# Shaping a minibinder against an anti-sigma factor antagonist

We begin with a 68-residue minibinder whose four helices lie against a largely helical face of its target, an anti-sigma factor antagonist from Thiorhodovibrio.

Here is the target: MMPSNGQHLDRNTNSMDILVEKQSDALVFVIKGRLDGSTAPRLQEQLISQLAAAPVVILDCAALDYISSAGLRVLLLATKECKKAKRPFGICNLQNEVQEVFKMSGFSSIIGIFDSREQALEKLVPPA

And here is the starting design: ERLAAALGMSEEEFLKAIIEILEDIGDEEFMEEYFRDLEKAEEHAGPELREIIRELKEALEEYKRKRA

Here is the predicted structure of the unmutated complex.
């Protein structure tokens, strides 16, 4: 089975898709398209509703084309909630330009940012 | 100055957005954590970025005073 699980939660928000995959003890949210004011609420709902059930949450941004301040709010809120719950949360595969801005602003210090999903899994998921 | 299109905002707009979001979230402990991490980033920053960080720290301190 090459596809992860085929979960496709929404098709009528025309600029973003979310695919949820389980890998190791992490729940990986693969974000495709744009994370902006029209799509950010959908991601927020899915992340927040899943935080109670997942020991590790990873956001895979390899197919993320655009992020606005509304999207940034979702990332910060998820980070805050996971820190309070003592649950690892991380983001991976950001476009280089976005990652550089996060790094230069000190933002990467409060959100775990990783170059790849494999790196995020290695750092956030304890060995069995 | 203008950052990559994928972010949809300039560096100045990005830093301002962080402040506005942190204020809206209203979690002082989370804001303090960012403040400490910002100080660490400042230690390795060049002069231009250090000035931006300094102004951001002043804004955060003002926010804290309003809540005290």
């Amino acid at each position: 089975m090459m596809p992860s699980n085929g979960q496709h939660l929404d098709r009528n928000t025309n600029s973003m898709d979310i695919l949820v995959e389980k890998q190791s003890d992490a729940l990986v949210f693969v974000i495709k398209g744009r994370l902006d004011g029209s799509t950010a609420p959908r991601l927020q709902e899915q992340l927040i509703s899943q935080l109670a059930a997942a020991p590790v949450v990873i956001l895979d941004c390899a197919a993320l084309d655009y992020i606005s301040s509304a999207g940034l709010r979702v990332l910060l809120l998820a980070t805050k909630e996971c820190k309070k719950a003592k649950r690892p949360f991380g983001i991976c595969n950001l476009q280089n330009e976005v990652q550089e801005v996060f790094k230069m602003s000190g933002f990467s210090s409060i959100i775990g940012i990783f170059d790849s999903r494999e790196q995020a899994l290695e750092k956030l998921v304890p060995p069995a | 100055e203008r950052l990559a299109a994928a972010l949809g905002m300039s560096e100045e707009e990005f830093l301002k957005a962080i402040i506005e979001i942190l204020e809206d979230i209203g979690d002082e402990e989370f804001m303090e954590e960012y403040f400490r991490d910002l100080e660490k980033a400042e230690e390795h920053a060049g002069p231009e970025l250090r000035e931006i960080i300094r102004e951001l720290k002043e804004a955060l301190e003002e926010y804290k005073r309003k809540r005290a």

Every structure and binding outcome we discuss is computed, not measured.

At the centre, the binder's Phe14, Ile18 and Ile21 cover a nonpolar patch that includes the target's Leu72, Leu76 and Phe107. Nearby, binder Phe30 rests on the target helix running from Leu76 to Lys83, and binder Tyr34 hydrogen-bonds to the backbone of target Ser105. Around the rim, the binder's Asp24, Asp27 and Glu33 form salt bridges with the target's Arg73, Lys84 and Lys83, respectively.

Each trial changes the best design so far, which we'll call the parent sequence. Residues belong to the binder unless I assign them to the target.

## Helix 3 and its neighbours

Trial 1 is D37N/L49A. Its predicted affinity, set against the parent sequence, comes out even. Asn37 keeps the aspartate's contact with target Ser109 but lets go of target Ile110, while the smaller Ala49 still reaches target Met104. Neither the charge nor the full leucine seems essential here, but without a gain we keep the parent sequence.

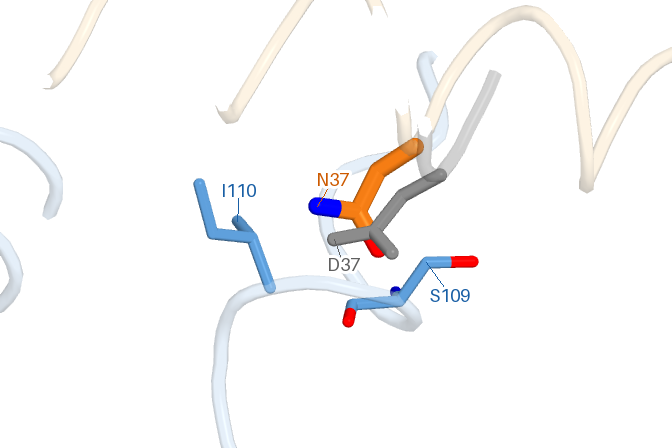
D37N beside target Ser109 and Ile110, with the old side chain in gray, the new one in orange and target residues in blue. These views use one predicted model apiece and draw its polar contacts as dashes; the discussion ignores those that don't recur across predictions.

In trial 2, A4L/F30L shows essentially unchanged predicted binding. Leu4 adds target Val101 to the alanine's contact with target Glu97, whereas Leu30 only grazes the helix that the phenylalanine covered. A gain may be offsetting a loss, and neither change is kept.

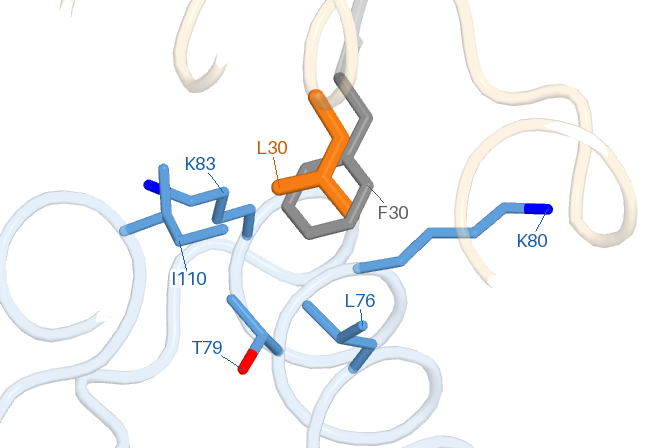
F30L against target Leu76, Thr79, Lys80, Lys83 and Ile110.

Trial 3 brings A4G/F30V, predicted to bind more loosely than the parent sequence. The variant cannot be placed reliably, so we can only reason from chemistry. Glycine tends to destabilize helices, and valine is probably too short to cover the surface that Phe30 did.

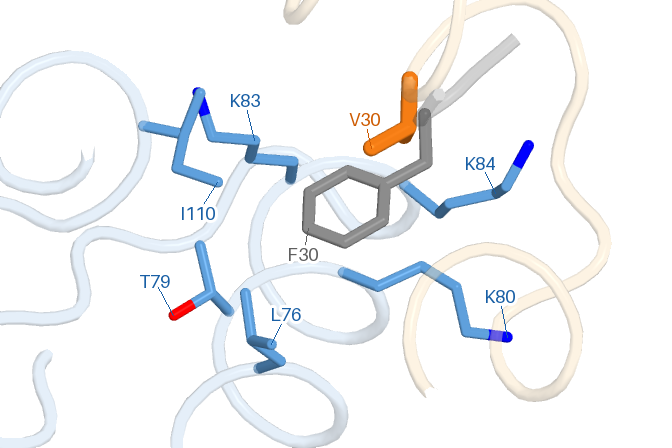
F30V, overlaid on the earlier design's pose, near target Leu76, Thr79, Lys80 and Lys83.

Trial 4 is M9V/D37Y, and its computed affinity falls behind that of the parent sequence. Met9 lay against the target's Ser68 and Ser69, but valine finds no lasting partner. Tyr37 meets the target's Ser105 and Gly106 instead of its Ser109 and Ile110. The whole binder shifts, perhaps to accommodate the ring, and Ala6 loses its backbone hydrogen bond to target Ile67.

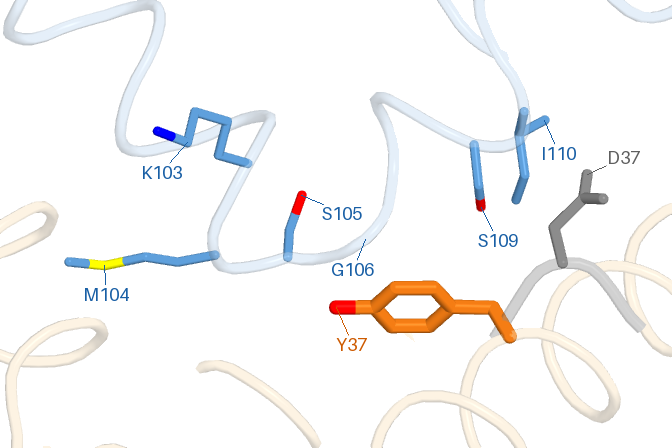
D37Y with target Lys103 through Gly106, Ser109 and Ile110.

In trial 5, F30I/Y34F shows reduced binding in the prediction. There is no dependable pose, but phenylalanine lacks the hydroxyl that Tyr34 offers to the backbone of target Ser105, and isoleucine lacks the broad face of Phe30. Either loss could matter.

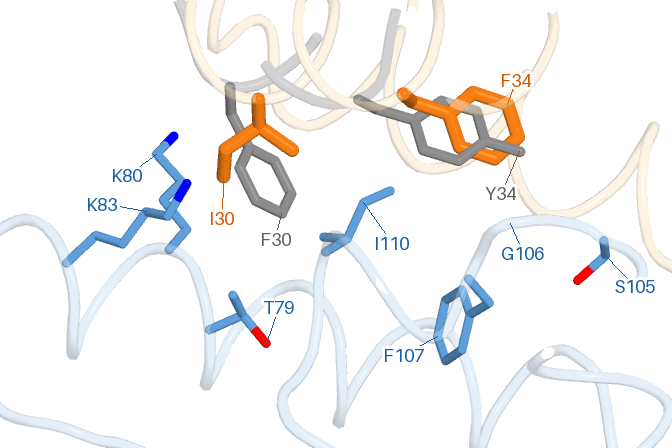
F30I/Y34F near target Thr79, Lys80, Lys83, Ser105 and Phe107.

## The central patch and its borders

Trial 6, A17T/D24A, is expected to be looser than the parent sequence, and its placement is again uncertain. Ala17 only brushed the target's Ser69 and Leu72, while Asp24 paired with target Arg73. Removing that salt bridge is one plausible cost, and threonine's poorer fit in a helix is another.

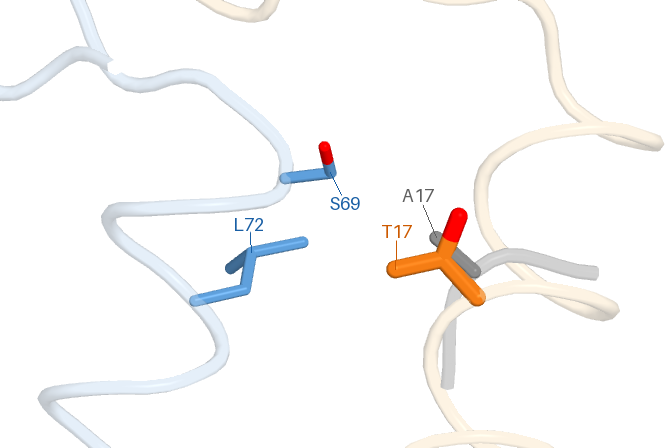
A17T beside target Ser69 and Leu72.

Trial 7 is A4K/F30L, whose modelled affinity comes out level with the parent sequence. Lys4 leaves target Glu97, which pairs with Arg2 instead. Leu30 settles on target Ile110, away from the helix Phe30 covered, and Leu22 picks up target Leu76. Neighbours seem able to compensate, and the starting design remains our parent sequence.

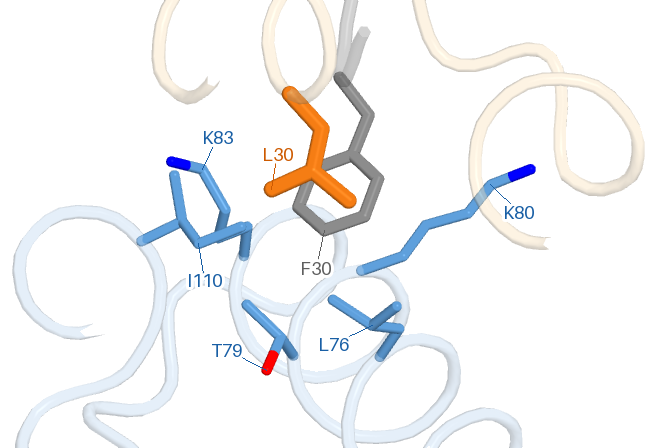
F30L among target Leu76, Thr79, Lys80, Lys83 and Ile110.

In trial 8, L22F/I53F shows improved predicted binding. Neither original residue held a steady contact with the target. Now Phe22 reaches the target's Leu76 and Phe107, and Phe53 lies on target Gly106, where the absence of a side chain leaves room for a ring. The extra nonpolar coverage apparently outweighs the contacts lost at Ala6 and Met9. We carry both changes forward, without knowing how to divide the credit.

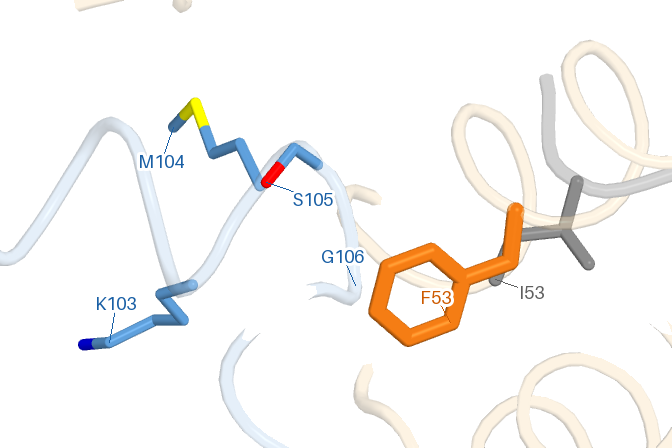
I53F beside target Lys103, Met104, Ser105 and Gly106.

## The polar rim

Trial 9 brings E1P/D27P, predicted to be far looser than the parent sequence, with no trustworthy pose. Glu1 had no regular partner, but Asp27 formed a salt bridge, in this parent sequence with target Lys80. Proline removes that charge and constrains the loop between helices 2 and 3, which makes it the likelier culprit.

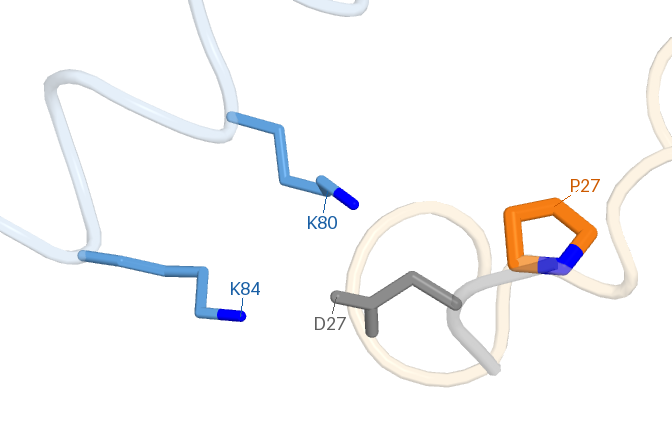
D27P, overlaid on the earlier design's pose, near target Lys80 and Lys84.

Trial 10 is A6R/D37N, and its computed affinity comes out ahead of the parent sequence. Where Ala6 no longer held the target, arginine reaches out to form a salt bridge with target Glu100. Asn37 touches target Ser109 just as the aspartate did. The new charge pair is an appealing explanation, although it is never tested alone. Both changes stay.

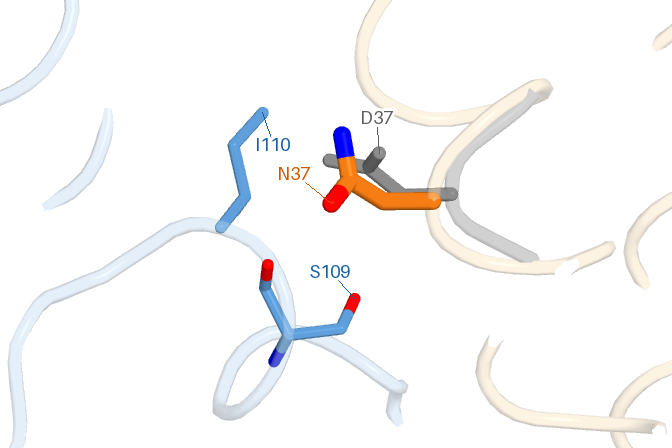
D37N next to target Ser109 and Ile110.

## Along the target helix that carries Leu76

In trial 11, L3I/F30Y shows sharply reduced predicted binding. Position 3 keeps its contact with target Met104. Tyr30 gains a hydrogen bond to the backbone of target Leu76 but loses the target's Thr79 and Lys83. Fitting in the hydroxyl may disturb the ring's packing, so a new hydrogen bond need not mean a net gain.

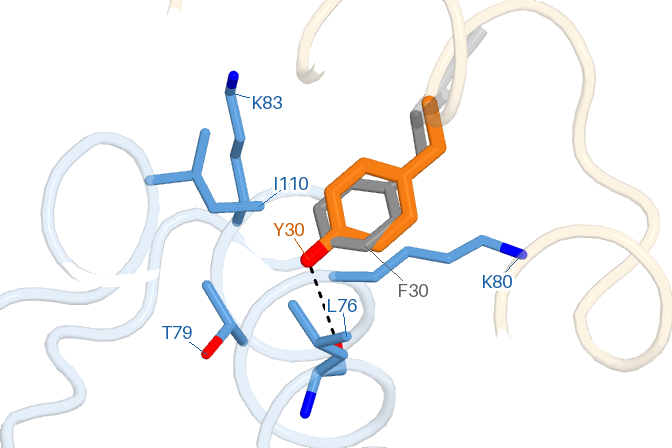
F30Y against target Leu76, Thr79, Lys80, Lys83 and Ile110.

Trial 12, L3W/I21T, is expected to be much looser than the parent sequence. Trp3 meets target Met104, as the leucine did. Ile21 spanned the target's Ser69, Arg73 and Phe107, and threonine retains only the arginine. A smaller, polar residue probably suits this patch poorly, though the bulky tryptophan may also contribute.

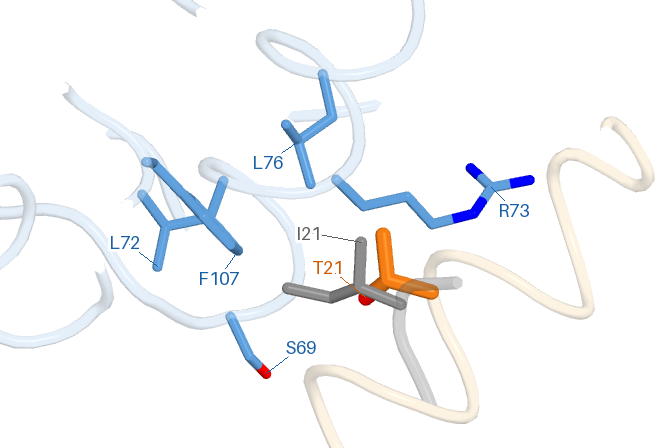
I21T among target Ser69, Leu72, Arg73, Leu76 and Phe107.

Trial 13 is D24N/I25L, and its modelled affinity trails the parent sequence. Asp24 lay against target Arg73, which the neutral asparagine hardly reaches. Leu25 trades the target's Leu76 and Lys80 for its Arg73 and Leu77. These look like mild changes, yet both charge and branching may count here.

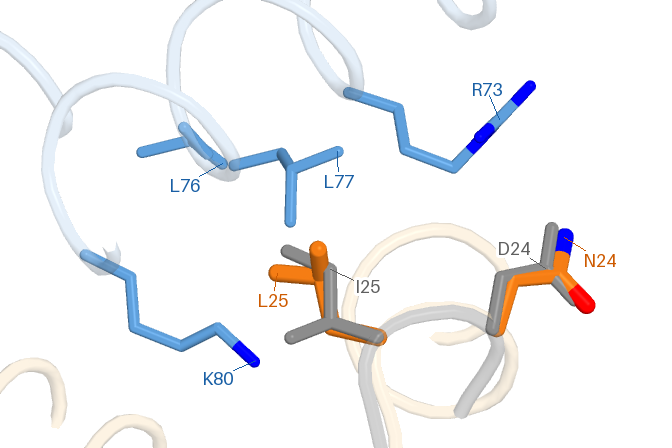
D24N/I25L with target Arg73, Leu76, Leu77 and Lys80.

In trial 14, F22R/F30I shows greatly reduced binding in the prediction, and no reliable pose emerges. Phe22 rested on target Phe107, while Phe30 bridged the target's Leu76 helix and Ile110. Removing both rings and bringing a charge to a nonpolar surface would plausibly be costly.

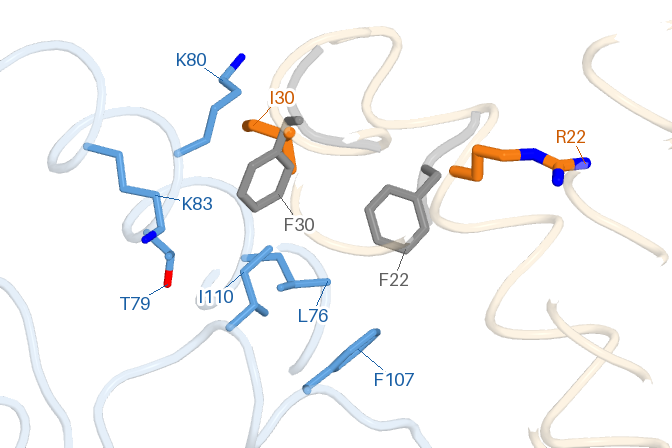
F22R/F30I, overlaid on the earlier design's pose, near target Leu76, Lys80, Phe107 and Ile110.

## The outer surface and the region around target Phe107

Trial 15 brings E1S/E13Q, predicted to bind more tightly than the parent sequence. Neither position holds the target before or after, so the contacts don't explain this result. Shedding two negative charges might alter long-range electrostatics, but that is conjecture. We keep both changes.

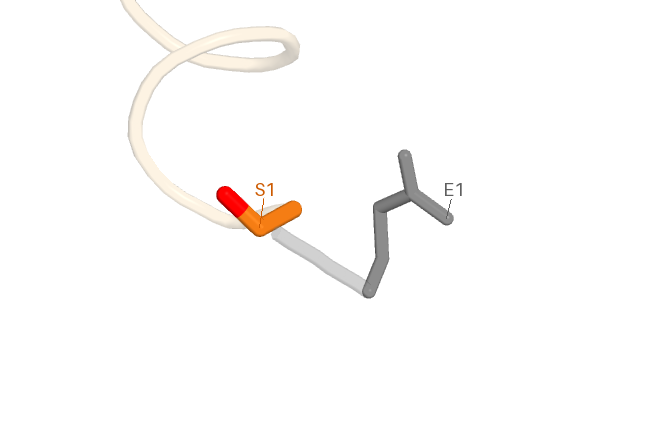
E1S, with no target residue close enough to be drawn.

Trial 16 is I21V/Y34F, and its computed affinity lands far behind the parent sequence, without a dependable pose. Valine shortens a side chain that touched the target's Ser69, Leu72, Arg73 and Phe107. Phenylalanine again removes the hydroxyl available to target Ser105. So little is taken away that the fit at one or both sites is probably precise.

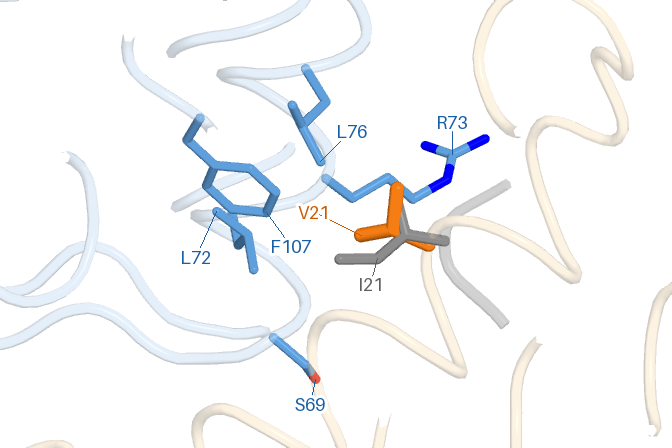
I21V among target Ser69, Leu72, Arg73, Leu76 and Phe107.

In trial 17, E33W/L56I shows improved predicted binding. Trp33 gives up the glutamate's salt bridge with target Lys83, but still lies against that lysine and target Ile110, and adds target Thr79. Phe30 withdraws from the target's Lys83 and Ile110, while Ile56 preserves the contact with target Ser105. A broad ring may serve this spot better than an exposed charge pair, though Ile56 could share the credit. Both changes are kept.

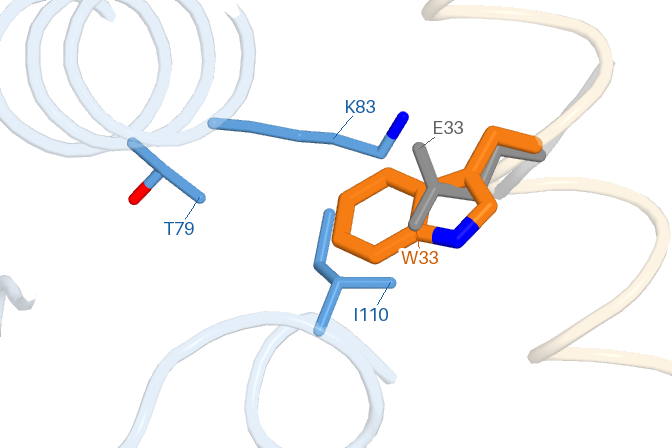
E33W against target Thr79, Lys83 and Ile110.

## The interface as a whole

The best design comes from trial 17 and carries E1S/A6R/E13Q/L22F/E33W/D37N/I53F/L56I. It is predicted to bind far better than the starting design, with a confidently modelled interface.

Here is its sequence: SRLAARLGMSEEQFLKAIIEIFEDIGDEEFMEWYFRNLEKAEEHAGPELREIFREIKEALEEYKRKRA

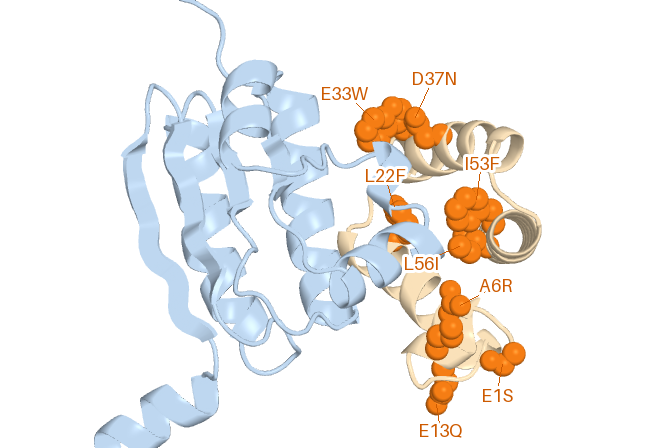
The final complex, with the target in pale blue, the binder in pale orange and side chains that differ from the start as orange spheres.

So what does this target want? The predictions favor broad nonpolar coverage. Ile18, Ile21 and Phe22 gather on target Phe107, while Leu3, Leu7, Phe14 and Leu49 surround target Met104. Aromatic rings extend that surface, with Phe53 over target Gly106, and Phe30 and Trp33 along the target helix from Leu76 to Lys83.

They also favor well-placed polar groups: the Tyr34 hydroxyl at the backbone of target Ser105, a positive residue at position 6 facing target Glu100, and aspartates at 24 and 27 beside the target's Arg73 and Lys80.

Because the changes always come in pairs, what to avoid is an inference. At position 30, leucine appears tolerated, but variants with valine, isoleucine or tyrosine all lose ground. The predictions likewise argue against shrinking Ile21, putting arginine at 22, removing the Tyr34 hydroxyl, neutralizing Asp24 or placing proline at 27. They favor preserving those contacts and spreading aromatic packing around them.